# Side chains at the interface of an antibody Fv and a GCN5 family acetyltransferase

The target is a GCN5 family acetyltransferase, from a group of enzymes that transfer acetyl groups from acetyl-CoA to their substrates. The site spans a helix bearing two adjacent arginines, largely nonpolar strands, and the surrounding loops.

Target sequence, possibly one domain of the protein: MDLYGASRATTPGDPYRRPGRQDFSDRLTTDMRRPGFTMVIAETDGLTGCAFGFPVCGDGSWWLGFEGTLPRRVGQLTVCGGVFAFADIMIRPHPQDRVIARRVQERLLTDRQASLGATLVDHADRPTLSALRSWGWLDIGELRRPLAATTLRALVYPLGDRPHDEAGEPRHHPPRR

Starting design: VH: QVQLQESGPGLVKPSETLSLTCTVSGFLIKYSEIHWVRQAPGKGLEWLGVITGGGNTNYNTPFTSRLTISVDTSKNQFSLKLSSVTAADTAVYYCAREKELALAHWGQGTLVTVSS VL: EIVLTQSPDFQSVTPKEKVTITCRASQSVTQSLHWYQQKPDQSPKLLIKHGTTLESGIPSRFSGSGSGTDFTLTINSLEAEDAATYYCQQDTATPVTFGQGTKLEIK

The two are predicted to dock like this:
């Protein structure tokens, strides 16, 4: 929990959010009950990062409020159970925090029986959006949950073939493992 | 190491069924999509349809009554059957593997000529 | 069906020139637009995926831009081996569609 507060301390306009720390804790507490919940931890000089996620339900409720038409492959993979939600990531402020973040993300997504990672990010959270885009996440559009005040950006990450499912061929991001 | 290889007869008579096989290696087909695309001589690319490793298909509208795409996971093979062919079905036929939501790997193509 | 219209259909160009090819979609495809190169008697080869991402192994003189409905493929300093037909392709919705192609020839 202290990691979330530390990871936000360098963001302009982030007054070291005690509600932000509680927001992460509340999301973790809620999501850890989901079937297939997974958490990964990065430790360098103590706890330096963590991320968690869960498989997306095939009923399409994850995408509720998506503006326009969901891209064909995203919709198909959702129905087939091939989507894994990258629900949150916390990285302690650190000279190598982008490298640690990418490693944590890759580990969380690599061990899944999924073809696509998915995440929803507040459209105003430019540092997170910039980081995700730099890691190869594709912005597929805008999403507004019913009764929610917040506009979200929907991003997806193609997972390709998993390394241990390939006939000896590594994935397109193999060296990080 | 990813390889796709189309094979089938080079000549098919009008009104018969065109049958092609795409043999694949270097990836697991369970999470893959294979697309079939054709190109008439001197013309552009025409998408025929797609199949997932689980056998789910989607066909281009003009072909829904004539086209069958299937998979045999035990043989690492995808098949295309196009019934009731005419001279308009003369083309090079490609199979292509989707990776990262784009058609990253293509077979070399096989020419099928429909002629008496 | 999403129609992709490329421009120009044909262009004869001098080596080392900058070449641009456009692809206009009849409705938004977001970033689900890809560019392919096809040389005579060869299979299509993926150049640019997701509108802007250069495929591994493709020379950096190729670049893509755009999102939504208007996309551009750019070749900065054309090489002789770039003589080919170029296609855009969308996979936002079925049927998957290709543009009609743009043929580039070297003067």
């Amino acid at each position: 929990m202290d990691l979330y507060g530390a990871s936000r301390a360098t963001t302009p306009g982030d007054p070291y959010r005690r509600p932000g720390r509680q927001d992460f804790s509340d999301r973790l507490t809620t999501d850890m009950r989901r079937p297939g919940f997974t958490m990964v931890i990065a430790e360098t000089d103590g706890l330096t990062g963590c991320a968690f996620g869960f498989p997306v339900c095939g009923d399409g409720s994850w995408w509720l409020g998506f503006e326009g038409t969901l891209p064909r492959r995203v919709g198909q993979l959702t129905v087939c159970g091939g989507v894994f939600a990258f629900a949150d990531i916390m990285i302690r402020p650190h000279p190598q925090d982008r490298v640690i973040a990418r490693r944590v993300q890759e580990r969380l997504l690599t061990d899944r029986q999924a073809s696509l990672g998915a995440t929803l990010v507040d459209h105003a959270d430019r540092p997170t959006l910039s980081a995700l885009r730099s890691w190869g996440w594709l912005d597929i559009g805008e999403l507004r949950r019913p009764l929610a005040a917040t506009t979200l950006r929907a991003l997806v990450y193609p997972l390709g073939d998993r390394p241990h499912d390939e006939a000896g061929e590594p994935r397109h991001h193999p060296p990080r493992r | 190491q990813v390889q796709l290889q189309e094979s089938g007869p080079g000549l098919v008579k009008p009104s018969e069924t065109l049958s092609l096989t795409c043999t694949v290696s270097g990836f697991l087909i369970k999470y893959s999509e294979i697309h079939w695309v054709r190109q008439a001589p001197g013309k552009g690319l025409e998408w025929l349809g797609v199949i997932t490793g689980g056998g789910n298909t989607n066909y281009n509208t003009p072909f829904t009554s004539r086209l069958t795409i299937s998979v045999d996971t035990s043989k690492n093979q995808f098949s295309l059957k196009l019934s009731s062919v005419t001279a308009a079905d003369t083309a090079v036929y490609y199979c292509a593997r989707e990776k990262e939501l784009a058609l990253a790997h293509w077979g070399q193509g096989t020419l099928v000529t429909v002629s008496s | 069906e999403i129609v992709l219209t490329q421009s120009p259909d044909f262009q004869s160009v001098t080596p080392k020139e900058k070449v641009t090819i456009t692809c206009r979609a009849s409705q938004s495809v977001t970033q689900s637009l890809h560019w392919y190169q096809q040389k005579p008697d060869q299979s299509p080869k993926l150049l640019i995926k997701h509108g802007t991402t250069l495929e591994s192994g493709i020379p950096s003189r190729f670049s893509g831009s755009g999102s939504g409905t208007d996309f551009t493929l750019t070749i900065n300093s054309l090489e002789a081996e770039d003589a080919a037909t170029y296609y855009c392709q969308q996979d936002t919705a079925t049927p998957v569609t290709f543009g009609q192609g743009t043929k580039l020839e070297i003067k």

All structures and effects here come from computation, with no experimental measurement. Numbering is sequential along each chain and follows no antibody scheme. Binder residues are marked VH or VL, and unmarked residues belong to the target. Each step modifies the baseline, the best design so far, and is compared with it.

## CDR-H3 and the strands

Step 1, VH L101->Y, is predicted to be strongly deleterious. The leucine lies against R73 and P158, between helix and strand, whereas the tyrosine variant cannot be placed reliably on the target. Burying a hydroxyl there without a hydrogen-bond partner may be costly. Leucine stays.

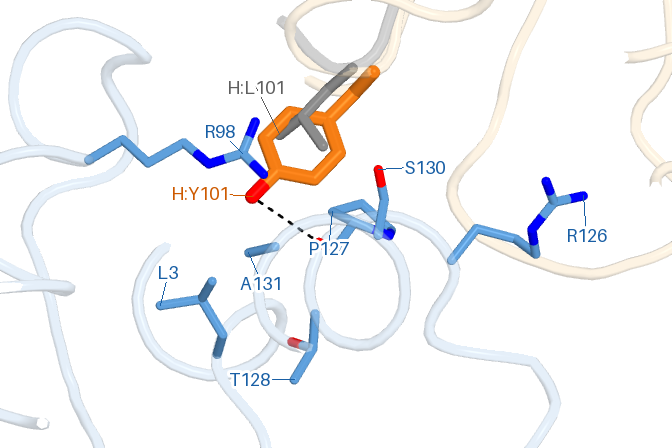
VH L101->Y, with the old binder overlaid on the new pose, showing the old side chain in gray, the new in orange, and target residues including R126 and P127 in blue. Each close-up shows one of several predicted models, with close polar atoms joined by dashes; a bond that most other predictions lack is treated as absent in the text.

In step 2, VH E100->M scores far below the baseline. The glutamate rests on P158, and methionine leaves the binding mode uncertain. A nonpolar side chain might seem a natural partner for proline, but the carboxylate perhaps contributes something, such as favorable solvation, that this contact does not reveal.

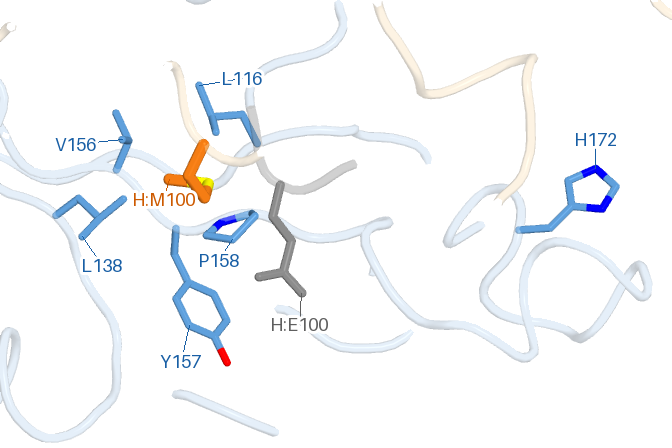
VH E100->M near target L116, L138, V156 and P158.

## CDR-L3 and the start of the helix

Step 3, VL T92->Y, comes out far ahead in the prediction. Threonine makes a backbone-to-backbone hydrogen bond with R72. Tyrosine preserves it, packs against P71 and hydrogen-bonds to the T69 backbone, while the Fv shifts on the target. Aromatic rings pair well with proline, and this one's hydroxyl can also engage the loop, which plausibly explains the gain. This variant becomes the baseline.

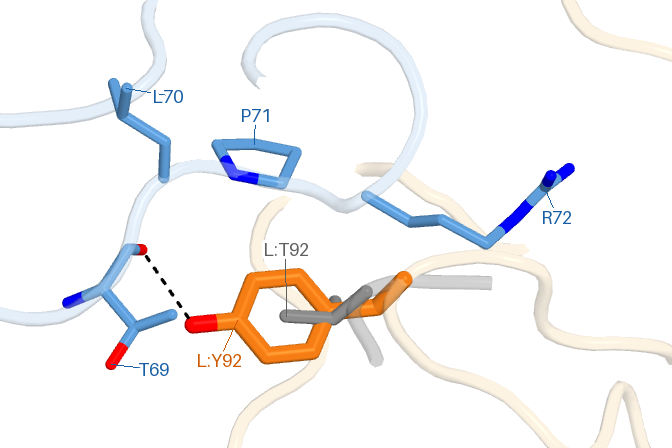
VL T92->Y beside target T69, L70, P71 and R72.

VL D91->W, step 4, is computed to be highly unfavorable. The aspartate forms a salt bridge with R72 in the starting design but only grazes it in the current baseline. With tryptophan, no dependable complex emerges. Either the large ring crowds the interface or, possibly, the negative charge matters even at a distance.

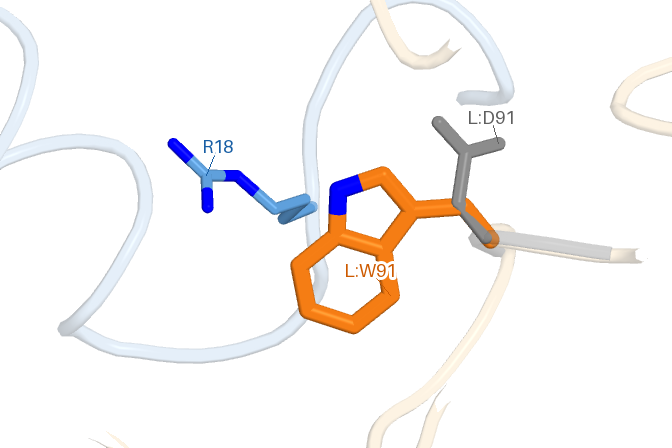
VL D91->W in overlay, with target R18.

## CDR-H1 and CDR-L1

Step 5, VH F27->N, is predicted to be beneficial. Neither residue touches the target consistently, and elsewhere VH E100 loses its packing against P158, so the contacts do not explain the improvement. The asparagine joins VL Y92 in the baseline.

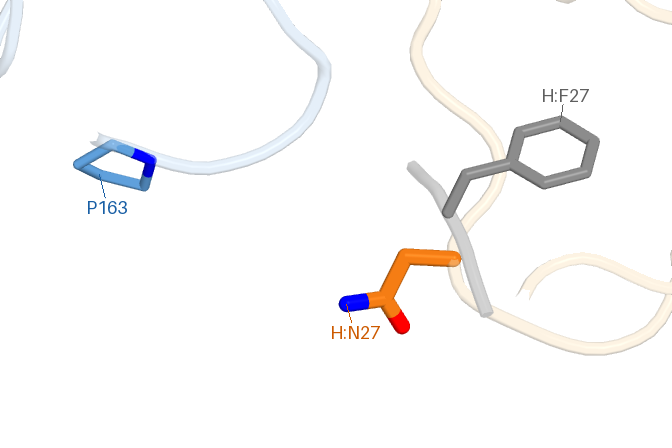
VH F27->N near target P163.

For step 6, VL Q31->D is expected to hurt considerably. Glutamine lies against L138 and hydrogen-bonds to the D139 backbone; the aspartate variant has no well-defined placement. Aspartate is shorter, lacks the amide's donor group and would bring a negative charge toward D139, any of which could be responsible. Glutamine is retained.

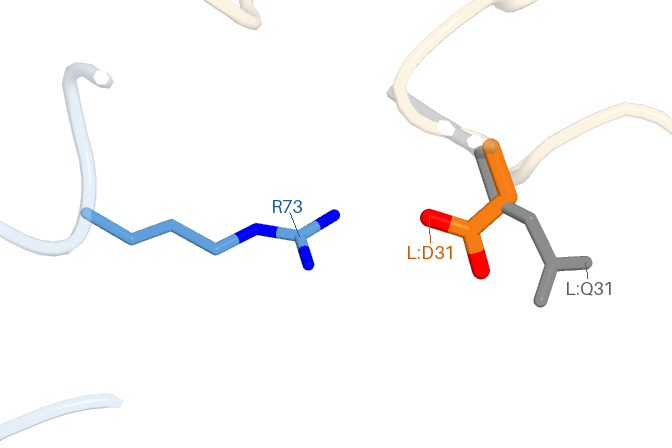
VL Q31->D in overlay, with target R73.

## Around L138 and P158

Step 7 combines VH E100->Y + VL H50->I and falls far behind in the prediction. In the baseline, VH E100 touches G160, while VL H50 covers L138 and P158. The double variant yields no trustworthy arrangement, and neither substitution can be blamed alone, although step 2 also points toward keeping the glutamate.

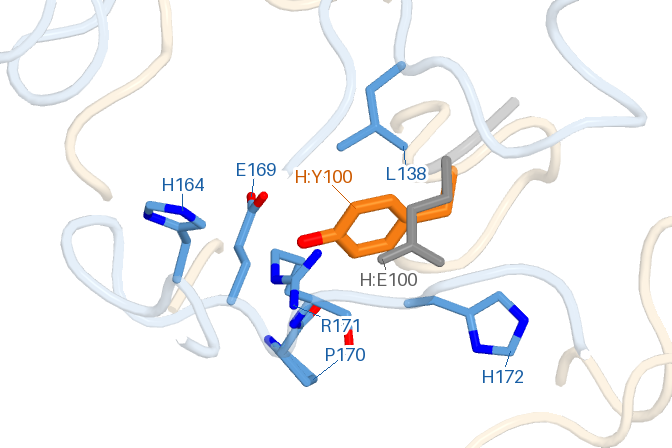
VH E100->Y in overlay, near target L138, H164 and H172.

## Along the helix

VL T94->Y, in step 8, scores far below the baseline. The small threonine sits against R72, and with tyrosine the Fv's position becomes uncertain. There may be too little room for a ring, even though one is accommodated just two positions away.

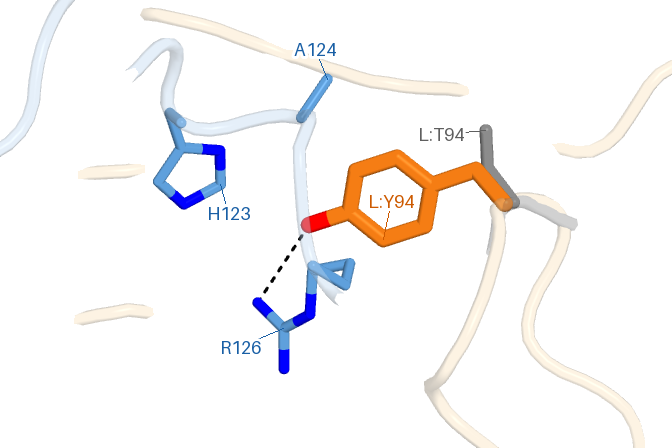
VL T94->Y in overlay, near target H123, A124 and R126.

Step 9, VH Y31->H + VL T94->Q, is computed to be strongly unfavorable. VH Y31 packs against L77, C80 and G82, and its backbone hydrogen-bonds to R73; VL T94 contacts R72. The variant gives no reliable contacts to compare. Histidine may cover the nonpolar patch poorly, or glutamine may be too long beside the arginine, but the effects cannot be separated.

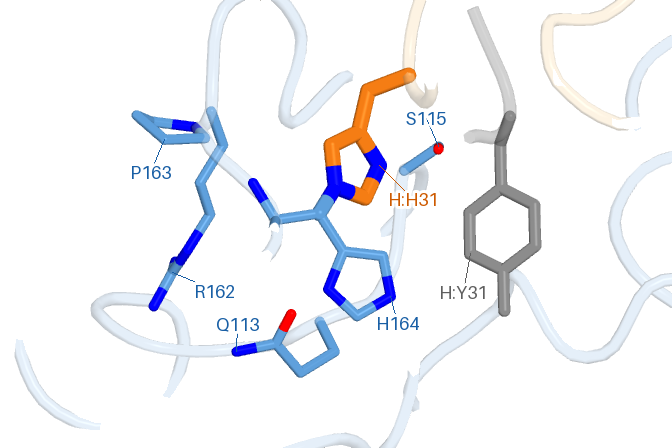
VH Y31->H in overlay, near target Q113, S115 and R162.

In step 10, VH Y31->F is predicted to be neutral. Phenylalanine keeps the backbone hydrogen bond to R73 and the packing against L77, C80 and G82, and it also meets G81 and S115. The ring therefore seems to matter more than the hydroxyl, and a wider footprint need not mean a better design. The baseline keeps tyrosine.

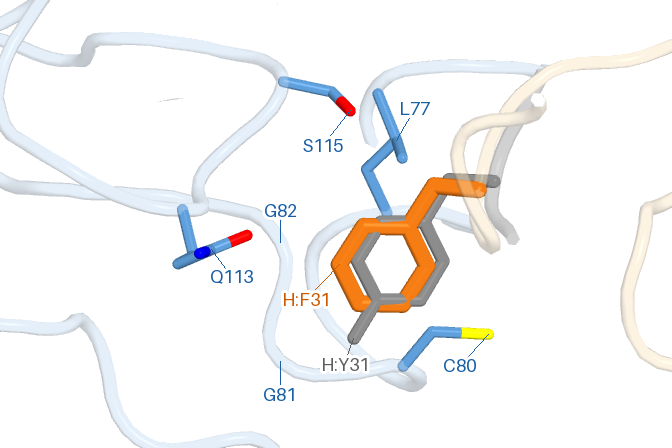
VH Y31->F among target L77, C80, G81, G82 and S115.

## Facing R72 and R73

Step 11, VH E98->S, is expected to hurt badly. Glutamate forms a salt bridge with R73, and the serine variant finds no convincing fit. Serine has neither the reach nor the charge to replace that bridge, which is the likely cause.

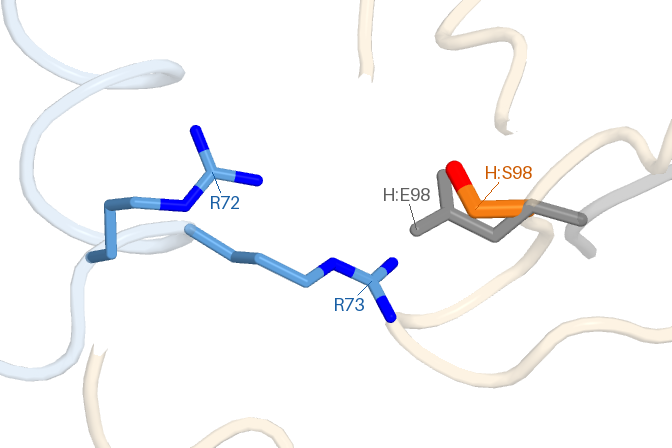
VH E98->S opposite target R72 and R73.

With VH E33->Y, step 12 comes out far behind in the prediction. This glutamate pairs with both R72 and R73 and also packs against R73. With tyrosine, the modelled complex is unreliable. An aromatic ring can stack on arginine, but here it apparently cannot stand in for a carboxylate shared between two positive charges.

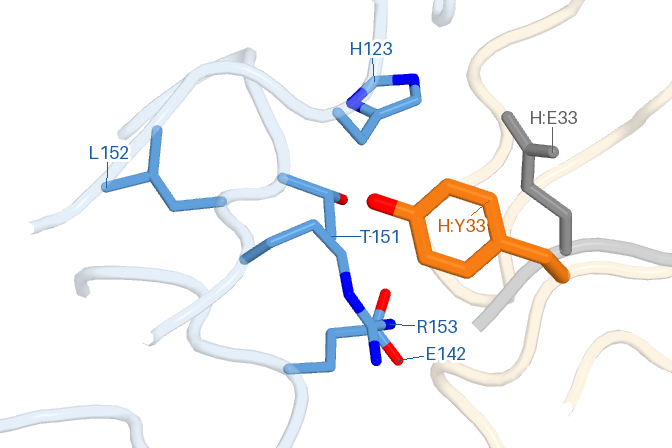
VH E33->Y in overlay, near target H123, E142 and R153.

Step 13, VH E33->T + VL Y92->Q, is predicted to be severely deleterious. It removes both the carboxylate that bridges the arginines and the tyrosine side chain that engages P71 and T69, and no clear binding mode remains. Steps 3 and 12 suggest that both losses could matter, though their shares are unknown.

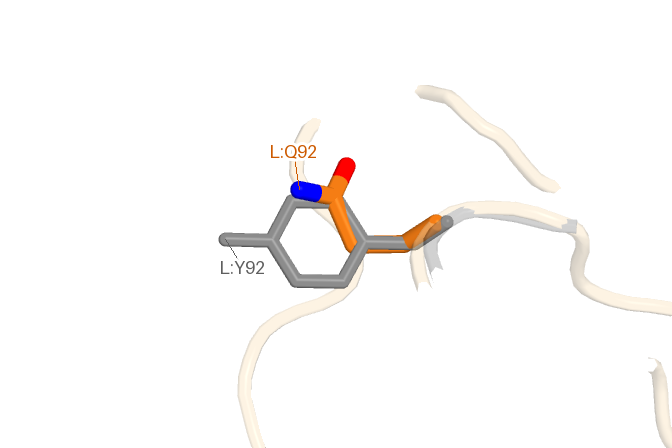
VL Y92->Q in overlay, with no target residue near enough to draw.

VH H35->D, step 14, scores far below the baseline. Histidine only brushes R72, and the aspartate variant cannot be positioned with confidence. So slight a contact does not explain the drop. This position commonly lies near the junction of VH and VL, where a buried charge could disturb the loops. Histidine stays.

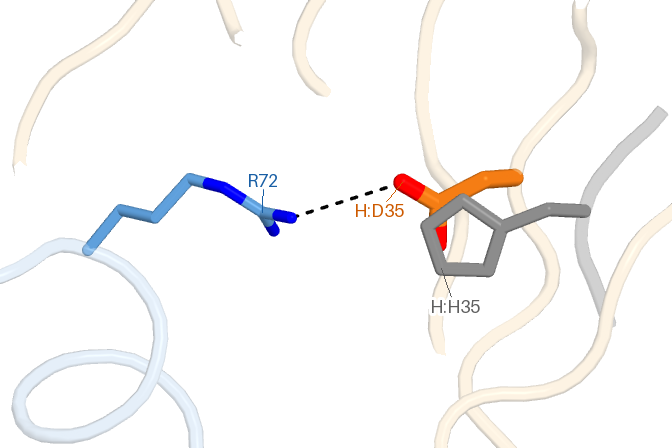
VH H35->D beside target R72.

## The D161 loop

Step 15, VH S32->L + VH R97->Y, scores about level with the baseline. The salt bridge from VH R97 to D161 gives way to a glancing tyrosine contact, and VH position 32 trades a faint touch on D161 for one on R73. Elsewhere, VH Y31 gains a hydrogen bond to the G81 backbone, VH E33 one to Q76, and VH E98 a salt bridge to R72, while VH L101 leaves P158. These gains and losses may cancel. Neither substitution is carried forward.

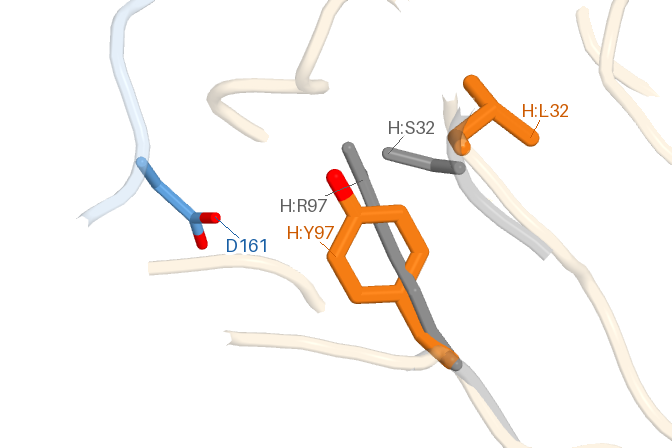
VH S32->L + VH R97->Y in overlay, with target D161.

## Between helix and strands

Step 16, VH L101->F + VL S32->L, is computed to be favorable. Phenylalanine keeps the contacts with R73 and P158 and extends to L116, L138 and V156. VL L32 packs against P71, which serine hardly reaches. The hydrogen bonds to G81 and Q76 seen in step 15 appear here too, and VH E100 regains P158, while VL Q31 and VL T94 lose their packing against L138 and R72, respectively.

Fuller nonpolar packing probably underlies the gain, but neither substitution is tested alone. The contrast with step 1 suggests that VH position 101 accepts a ring without a hydroxyl, although the surrounding sequence also differs. Both substitutions are kept.

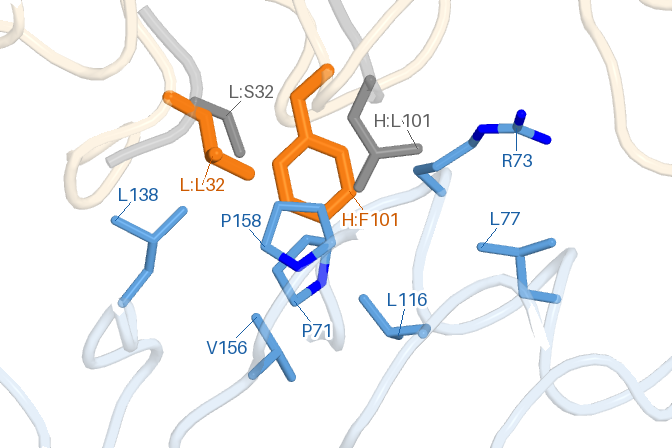
VH L101->F + VL S32->L among target P71, R73, L116, L138, V156 and P158.

## The whole interface

The best design carries VH F27->N + VH L101->F + VL S32->L + VL T92->Y. It scores far above the start, and its interface is predicted with confidence.

Final design: VH: QVQLQESGPGLVKPSETLSLTCTVSGNLIKYSEIHWVRQAPGKGLEWLGVITGGGNTNYNTPFTSRLTISVDTSKNQFSLKLSSVTAADTAVYYCAREKEFALAHWGQGTLVTVSS VL: EIVLTQSPDFQSVTPKEKVTITCRASQSVTQLLHWYQQKPDQSPKLLIKHGTTLESGIPSRFSGSGSGTDFTLTINSLEAEDAATYYCQQDYATPVTFGQGTKLEIK

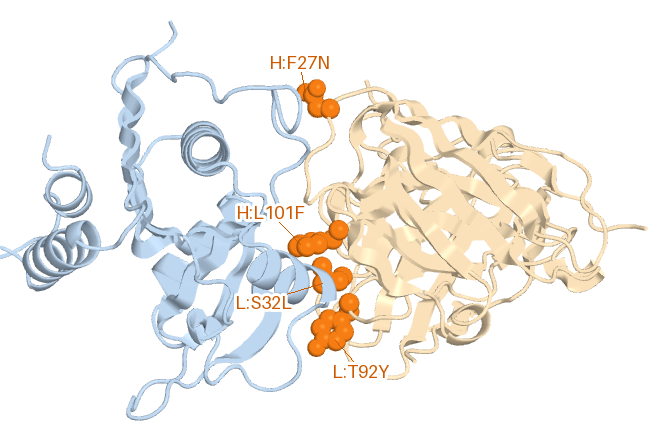
The final complex, with the target pale blue, the binder pale orange, and side chains that differ from the start as orange spheres.

The predictions favor a binder that meets the helix arginines with well-placed carboxylates: VH E33 for R72 and R73, and VH E98 for R73. Around them, they favor a tyrosine at VL 92 against P71 and the T69 backbone, and either tyrosine or phenylalanine at VH 31 over L77 and C80. Nonpolar VH F101 and VL L32 are favored as a pair, covering the strands and P71. VH N27 is preferred for reasons the contacts leave open, while the VH R97 salt bridge appears replaceable, at least alongside VH L32.

The predictions argue against removing either arginine-facing glutamate, placing large rings at VL 91 or VL 94, or putting tyrosine at VH 101. They also favor keeping VH E100. Negative charge appears useful only in the appropriate places, since aspartate at VH 35 or VL 31 is expected to hurt greatly.